# Mutating a nanobody against a Rosenbergiella carboxymuconolactone decarboxylase family protein

Target sequence, possibly one domain of the protein: MSSPLNPLQRAFIPIAVATALGDMPQLDQAIEQGLNQQLPISIAKEVMVHLYAYVGFPRSLNALNTLLTVVKRRKEQGIIDVEGDSSPTPTLQADSLRVGTANQTALVGQPVTGELFEFCPAIDQLLKAHLFGDLFQRPQLSWRDRELSTLCALSVMSVVSSQ

Starting nanobody (VHH): QVQLAESGGGLVQPGGSLRLSCSASGGRLIILVMGWYRQAPGKQRELVASILMFFSKDTNYADSVKGRFTISRDNVEKRVYLEMNNLKPEDTAVYYCNAEDVYGQYWGQGTQVTVSS

In silico complex, binder last:
Amino acid sequence: MSSPLNPLQRAFIPIAVATALGDMPQLDQAIEQGLNQQLPISIAKEVMVHLYAYVGFPRSLNALNTLLTVVKRRKEQGIIDVEGDSSPTPTLQADSLRVGTANQTALVGQPVTGELFEFCPAIDQLLKAHLFGDLFQRPQLSWRDRELSTLCALSVMSVVSSQ
Amino acid sequence: QVQLAESGGGLVQPGGSLRLSCSASGGRLIILVMGWYRQAPGKQRELVASILMFFSKDTNYADSVKGRFTISRDNVEKRVYLEMNNLKPEDTAVYYCNAEDVYGQYWGQGTQVTVSS
């Protein structure tokens, strides 16, 4: 009986960590190790896409560029990596706020409201529409794996912050 | 480092019940998984039950304990429990609490469970 983290999750955890730290040498090694364990390139991409909401576009884009560099390097070495799901990206729904509100409610178990969101409705709308709508409706990662990616990022961002 | 403190082991008759408890303290990183492993004399350590410490609460059980053992958690106190019912002599082992973060796994000192007539 193995750990409740499956091999796919174990492969992308170091990638999520290094992306959040902004440590591109560490990320390069994590990607090599993940691809050697047959992590699909599509999953690595989507972890980095997902994480922009927590680490910002600069770290997410740097991570994607590092992934591109590693994949090209391995191809030149004759290594055949698993591409993963090549299906077209589904059309996002036009009403991301409505979809994201429903997704957030499903994830949390109740509608999310509060004084902060009344104080700053813009952040409420962006969280619902973009994070829980646009990102969470993408099929390339399950909701569970998105949450795991988030926890990896928050774990190491908190440690860095506290130092 | 994460420190794990186990309790609840002991001697029990076949068919009896025990409840193990483990608390996690220290450590700076978010704990992703907690669980229980066991090791009988002359055997390898094996997973008994584990639980994700985030939203989904997904659990995993060894086939030999399904339906008899239940793992649960208390995220506020960073604690997990193993309810062991209908215990059998083959459940006799040292039971170890385990926690996992992004770096790897941490282990408790172990607690003896003995099921004997």

The site on this carboxymuconolactone decarboxylase family protein took in the N-terminal M1–L5, helical residues Q9, I13, V17, L107 and V108, a helical stretch from R144 to V156, and the loop after it. At the start, the nanobody's CDR1 lay against target L148, L151 and their neighbours, CDR2 reached target R144 and E147, and CDR3 met target I13, V17 and C152.

All structures and binding changes here were predicted by computer, with nothing measured at the bench. Numbering is sequential along each chain rather than by an antibody scheme, and all mutations are in the nanobody.

## CDR2 and its CDR1 neighbours

Trial 1 made L32F/L52M, and predicted binding was greatly reduced. L32 in CDR1 had rested against target L148 and L151, while L52 in CDR2 only grazed target P4, L5 and R144. The variant could not be placed reliably. A phenyl ring may have crowded the target's leucines, but the two mutations were not tested apart.

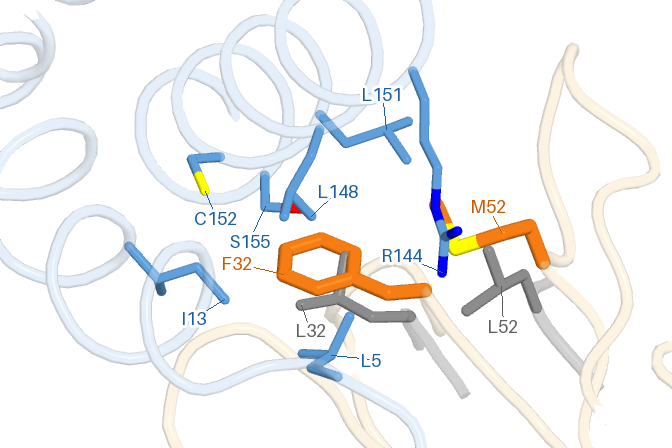
L32F/L52M near target L5, R144, L148 and L151, with old side chains gray, new ones orange and target residues blue. Throughout, dashed lines are the polar contacts of just the one model drawn; some don't hold up in repeat predictions, and the text doesn't count them.

In trial 2, L52Y/F55L was predicted to boost binding and became the running best. Where leucine had made little contact, Y52 hydrogen-bonded to target Q9 and leaned on R144. L55 lost the phenylalanine's contact with target L107 but stayed against E147, adding a backbone hydrogen bond. Framework Y37 also engaged target M1 and S2. Tyrosine's longer reach and hydroxyl plausibly helped, though the credit belonged to the pair.

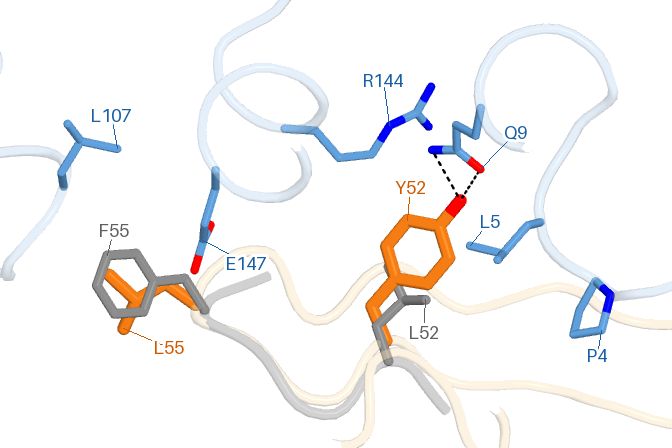
L52Y/F55L with target Q9, L107, R144 and E147.

Trial 3, F54I, was expected to hurt badly. F54 in CDR2 had spanned target E147, L148 and L151, whereas isoleucine reached only L151. Nanobody L32 also left target L148 and L151 for C152. In this background, the smaller side chain seemed to leave the hydrophobic patch poorly covered.

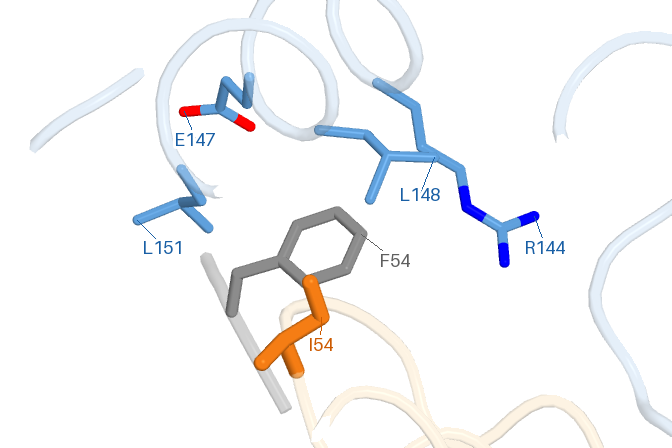
F54I beside target E147, L148 and L151.

Y52I/D58P, in trial 4, was predicted to diminish binding sharply. No dependable pose emerged. Isoleucine could not supply Y52's hydrogen bond to target Q9, and proline lacked the charge behind D58's salt bridge with target R144. Either loss, or proline's constraint on the CDR2 backbone, could have been responsible.

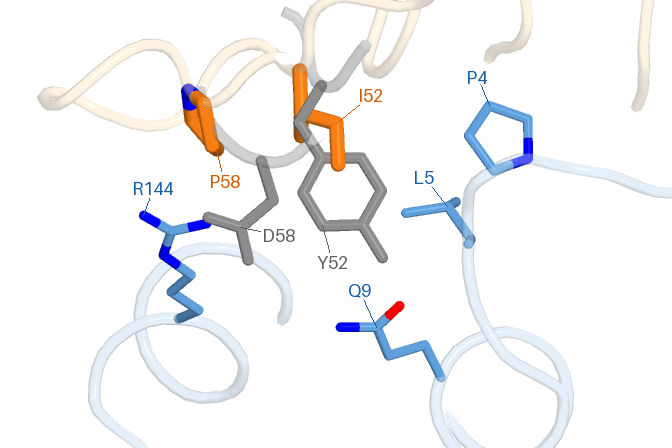
Y52I/D58P with target P4, L5, Q9 and R144.

Trial 5 combined V33F/F54L/S56Y, and predicted binding fell steeply. V33 in CDR1 had sat against target P4 and L5, F54 against the E147–L151 patch, and S56 in CDR2 against R144, with a backbone hydrogen bond to E147. Two small residues became large aromatics, so crowding was plausible, but the pose was too uncertain to tell.

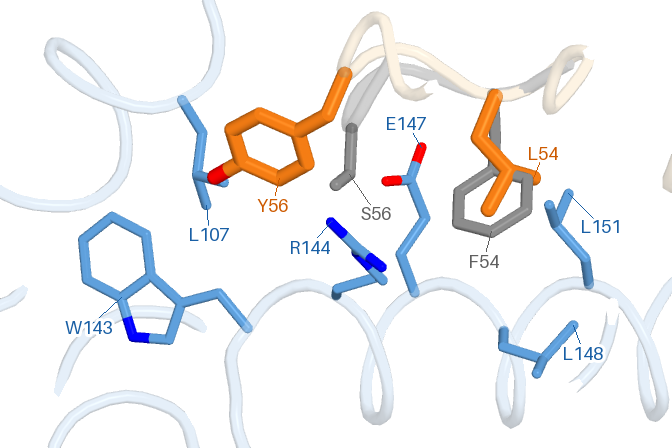
S56Y and F54L near target R144, E147, L148 and L151.

With V33T/F54M/E100L in trial 6, predicted binding was again far lower. E100 in CDR3 had hydrogen-bonded to target S3, touched L5 and formed a salt bridge with R10, and leucine could make neither polar link. Threonine also brought a hydroxyl to the nonpolar target P4 and L5, while methionine removed the ring at 54. Without a trustworthy pose, the blame could not be divided.

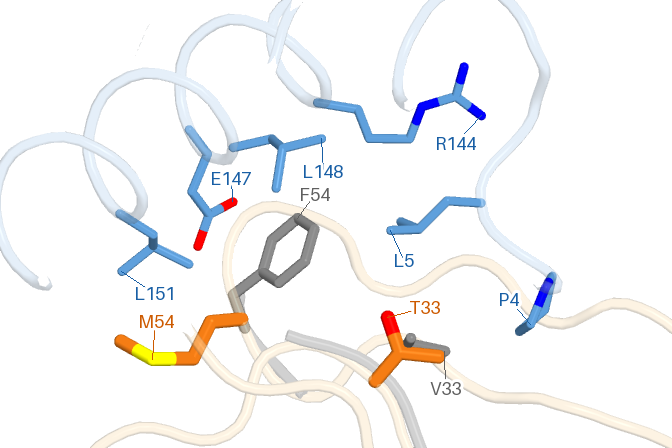
F54M and V33T, laid onto the earlier design's pose, with target P4, L5, L148 and L151.

Trial 7 introduced V33D/Y52R, which was expected to hurt binding severely. The complex had no convincing arrangement. Aspartate put a charge where valine had met target P4 and L5, and arginine put a positive group where tyrosine had lain against the target's own R144. Both looked chemically unfavourable, though neither was isolated.

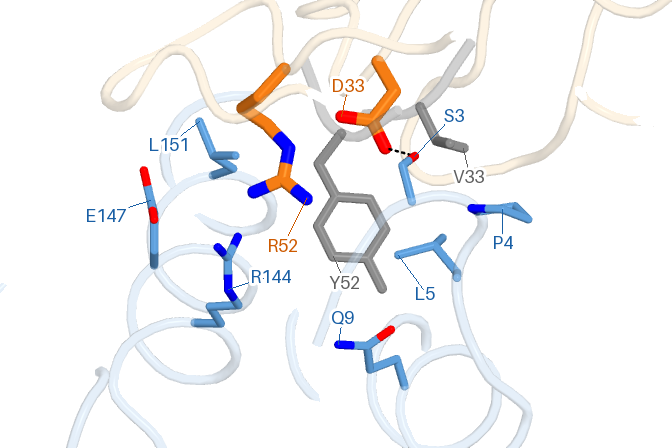
Y52R/V33D near target P4, L5, Q9 and R144.

In trial 8, R28S/L32I left predicted binding essentially unchanged, and the running best stayed. R28 in CDR1 had only brushed target S162, while serine made a backbone hydrogen bond with S158. I32 kept leucine's contacts with target L148 and L151 and added L5. Swapping one aliphatic side chain for another appeared tolerable here, but the added contacts brought no net gain.

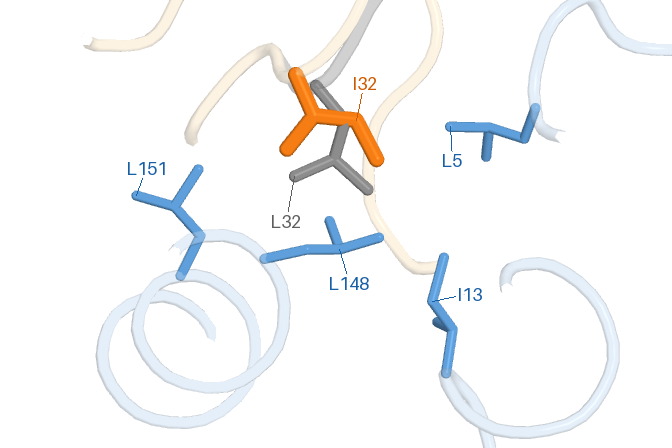
L32I among target L5, I13, L148 and L151.

Trial 9 tested Y52D alone, and predicted binding was drastically reduced. No reliable pose remained. Although a negative charge near target R144 might look attractive, aspartate was probably too short to replace the hydrogen bond to target Q9, and it had no ring to lay against the arginine.

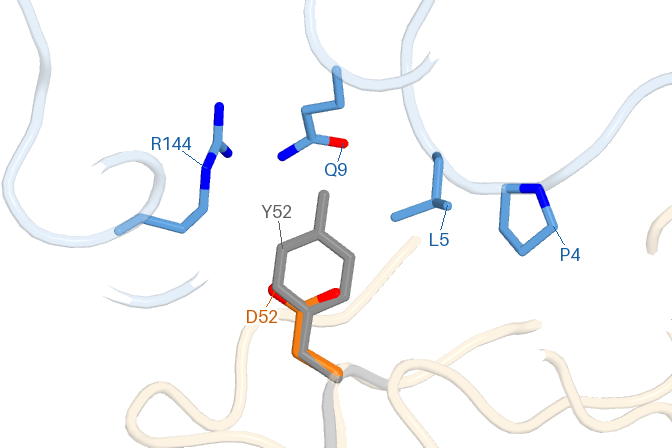
Y52D, laid onto the earlier design's pose, with target Q9 and R144.

S56T in trial 10 made no real difference to predicted binding and was not kept. Threonine preserved serine's contact with target R144 and backbone hydrogen bond to E147, and added a further hydrogen bond to E147. Such a bond may gain little when water can satisfy the same groups.

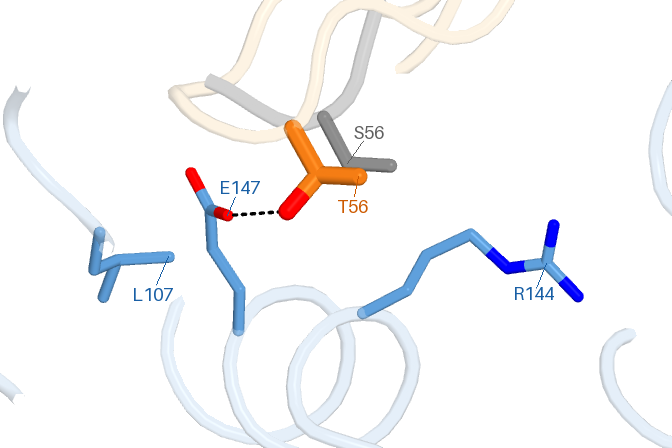
S56T beside target L107, R144 and E147.

## CDR2 and CDR3 along the target helices

Trial 11 made F54I/L55K/V102P, and predicted binding was improved, giving a new running best. I54 lay against target R144, E147 and L148, where phenylalanine had covered E147, L148 and L151. K55 kept the backbone hydrogen bond to target E147 and reached L107 and V108, presumably through lysine's long hydrocarbon stem. P102 in CDR3 retained valine's contacts with target V17 and C152 but gave up I13 and S155.

Meanwhile, nanobody L32 picked up target I13, and Y52 gained contact with target L148. Since F54I alone had been strongly unfavourable, its effect evidently depended on one or both of its partners, perhaps through a change in how the loops were seated.

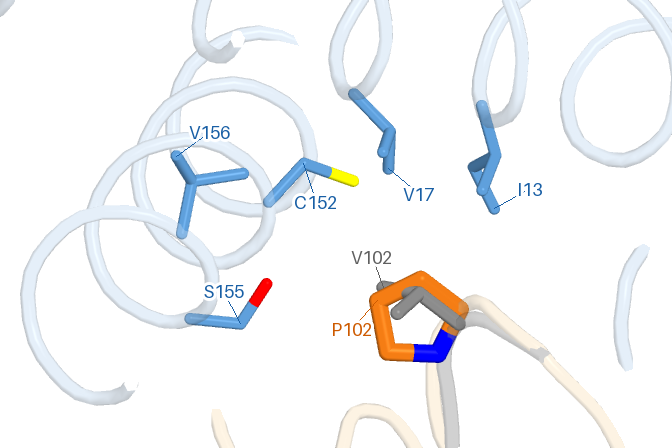
V102P with target I13, V17, C152 and S155.

In trial 12, S56D/P102Y/Y103F was predicted to diminish binding greatly. Serine had hydrogen-bonded to target E147, and D56 made a backbone hydrogen bond there plus a salt bridge with R144. However, Y102 exchanged proline's contact with target C152 for V156, and F103 held no lasting contact where tyrosine had touched target V17. Nanobody L32 also lost target I13 and L151. The weakened hydrophobic packing may have outweighed the new salt bridge.

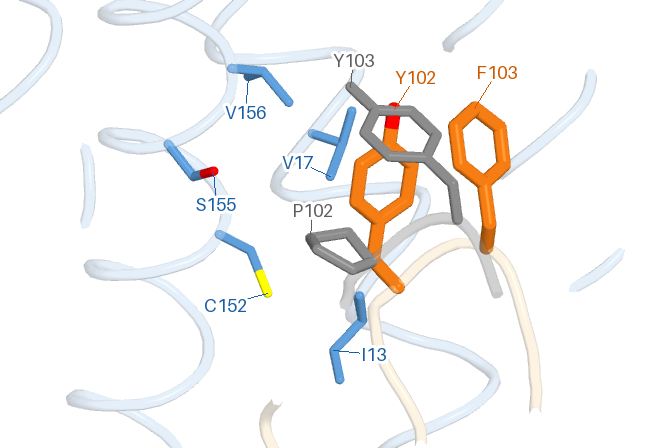
P102Y/Y103F near target I13, V17, C152 and V156.

## CDR1 at the end of the helix

Trial 13, I30Y, was expected to help, and it became the running best. Isoleucine had touched target L151, L154 and S155, while tyrosine kept only L154 and S155. The gains appeared in other loops: S56 recovered its contact with target R144 and backbone hydrogen bond to E147, and Y103 hydrogen-bonded to target S155. The ring may have favoured a better overall fit, since its own contacts did not explain the improvement.

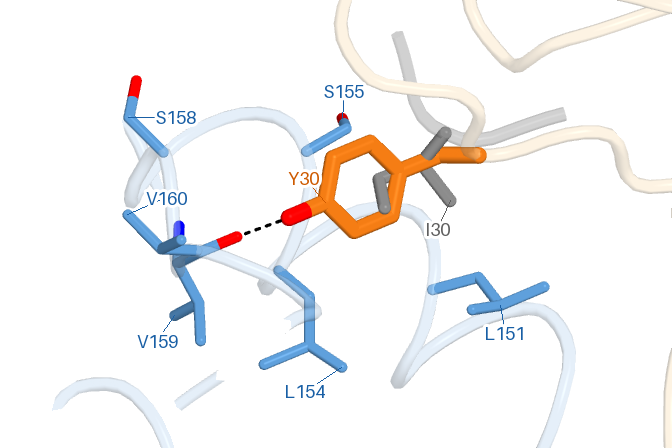
I30Y beside target L151, L154 and S155.

After Y30R in trial 14, predicted binding was about the same, so tyrosine stayed. Arginine traded the ring's packing against target L154 and S155 for contact with L151 and a backbone hydrogen bond to S155. Neighbouring L29 gained target S155, V156 and V159, while L32 lost target I13 and L151. These shifts apparently cancelled, suggesting that position 30 did not strictly need an aromatic.

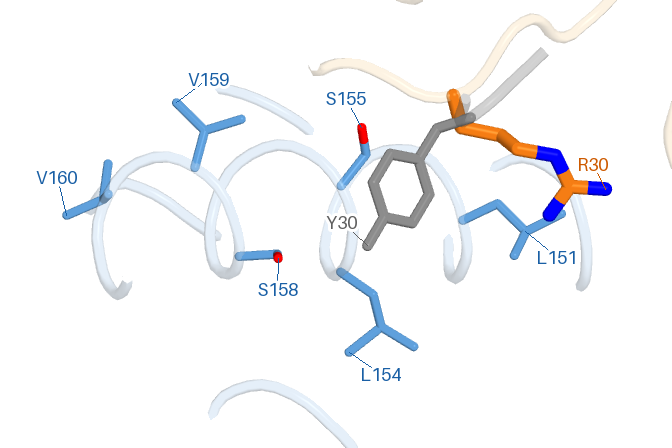
Y30R with target L151, L154, S155 and V159.

## CDR2 around target R144

Trial 15 made Y52H, and predicted binding dropped heavily. Tyrosine had hydrogen-bonded to target Q9 and nestled against Q9, R144 and L148. Histidine made only a hydrogen bond to the backbone of target P4, and nanobody Y37, S56 and E100 each lost a hydrogen bond. A smaller, more polar ring seemed unable to bridge the two target helices.

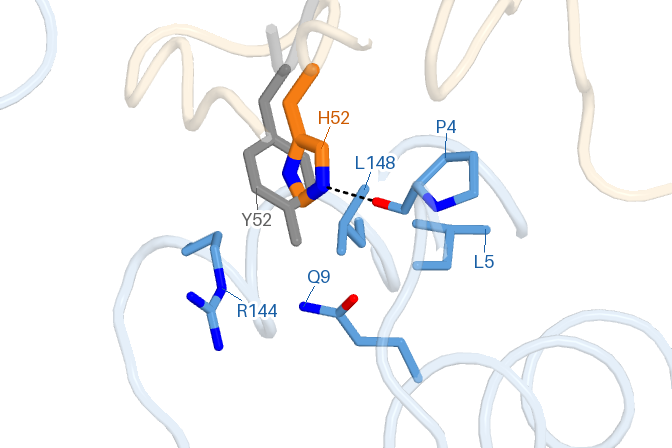
Y52H among target P4, Q9, R144 and L148.

In trial 16, I54H/S56W/Y103N reduced predicted binding and was not adopted. H54 kept target R144 and L148 but lost isoleucine's contacts with E147 and L151. W56 spread across target L107, W143, R144 and E147, without serine's backbone hydrogen bond. N103 had no stable contact, whereas tyrosine had touched target V17 and hydrogen-bonded to S155. Tryptophan's extra surface apparently did not make up for these losses.

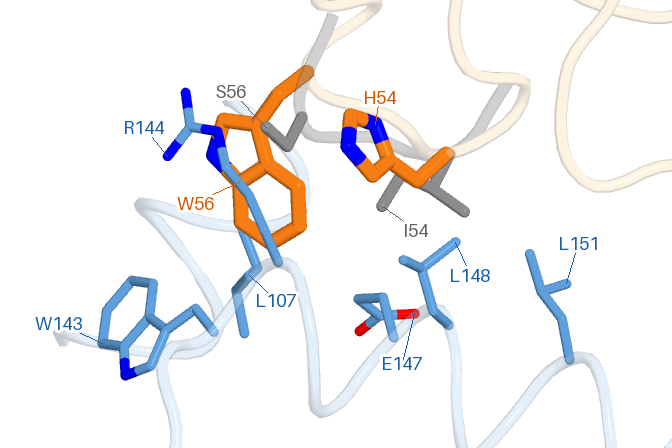
I54H and S56W near target L107, W143, R144, E147 and L151.

## The whole interface

The overall best was the design from trial 13, carrying I30Y/L52Y/F54I/F55K/V102P relative to the start. Its predicted binding was greatly improved, although the modelled interface was only moderately confident.

Final nanobody: QVQLAESGGGLVQPGGSLRLSCSASGGRLYILVMGWYRQAPGKQRELVASIYMIKSKDTNYADSVKGRFTISRDNVEKRVYLEMNNLKPEDTAVYYCNAEDPYGQYWGQGTQVTVSS

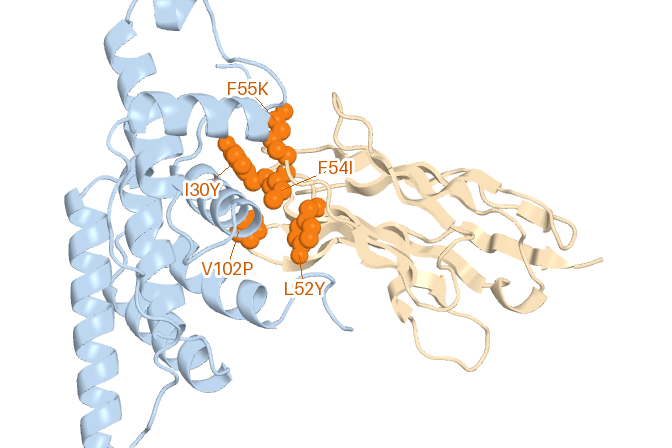
The final complex, with the target pale blue, the nanobody pale orange and side chains that differ from the start as orange spheres.

The predictions most clearly favoured tyrosine at nanobody position 52, long enough to hydrogen-bond to target Q9 while lying against R144 and L148. Aspartate and histidine each did far worse there. Around it, the preferred designs covered target L148 and L151 with an aliphatic residue at 32 and a hydrophobic one at 54, where isoleucine was favoured only together with K55 and P102. Tyrosine or arginine suited position 30, near target S155, and serine or threonine suited 56, beside target E147.

The favoured design also kept V33 against target P4 and L5, D58 paired with target R144, E100 hydrogen-bonded to target S3, a compact residue at 102 against target C152, and Y103 against target V17 and S155. The evidence for these was weaker, because they were only changed in combinations. Framework Y37, R45, L47 and W107 met the target's N-terminus but were never mutated.

Overall, the predictions argued against shortening Y52, adding bulk or polarity at 33, or giving up hydrophobic coverage of the target helices in exchange for an extra salt bridge or hydrogen bond.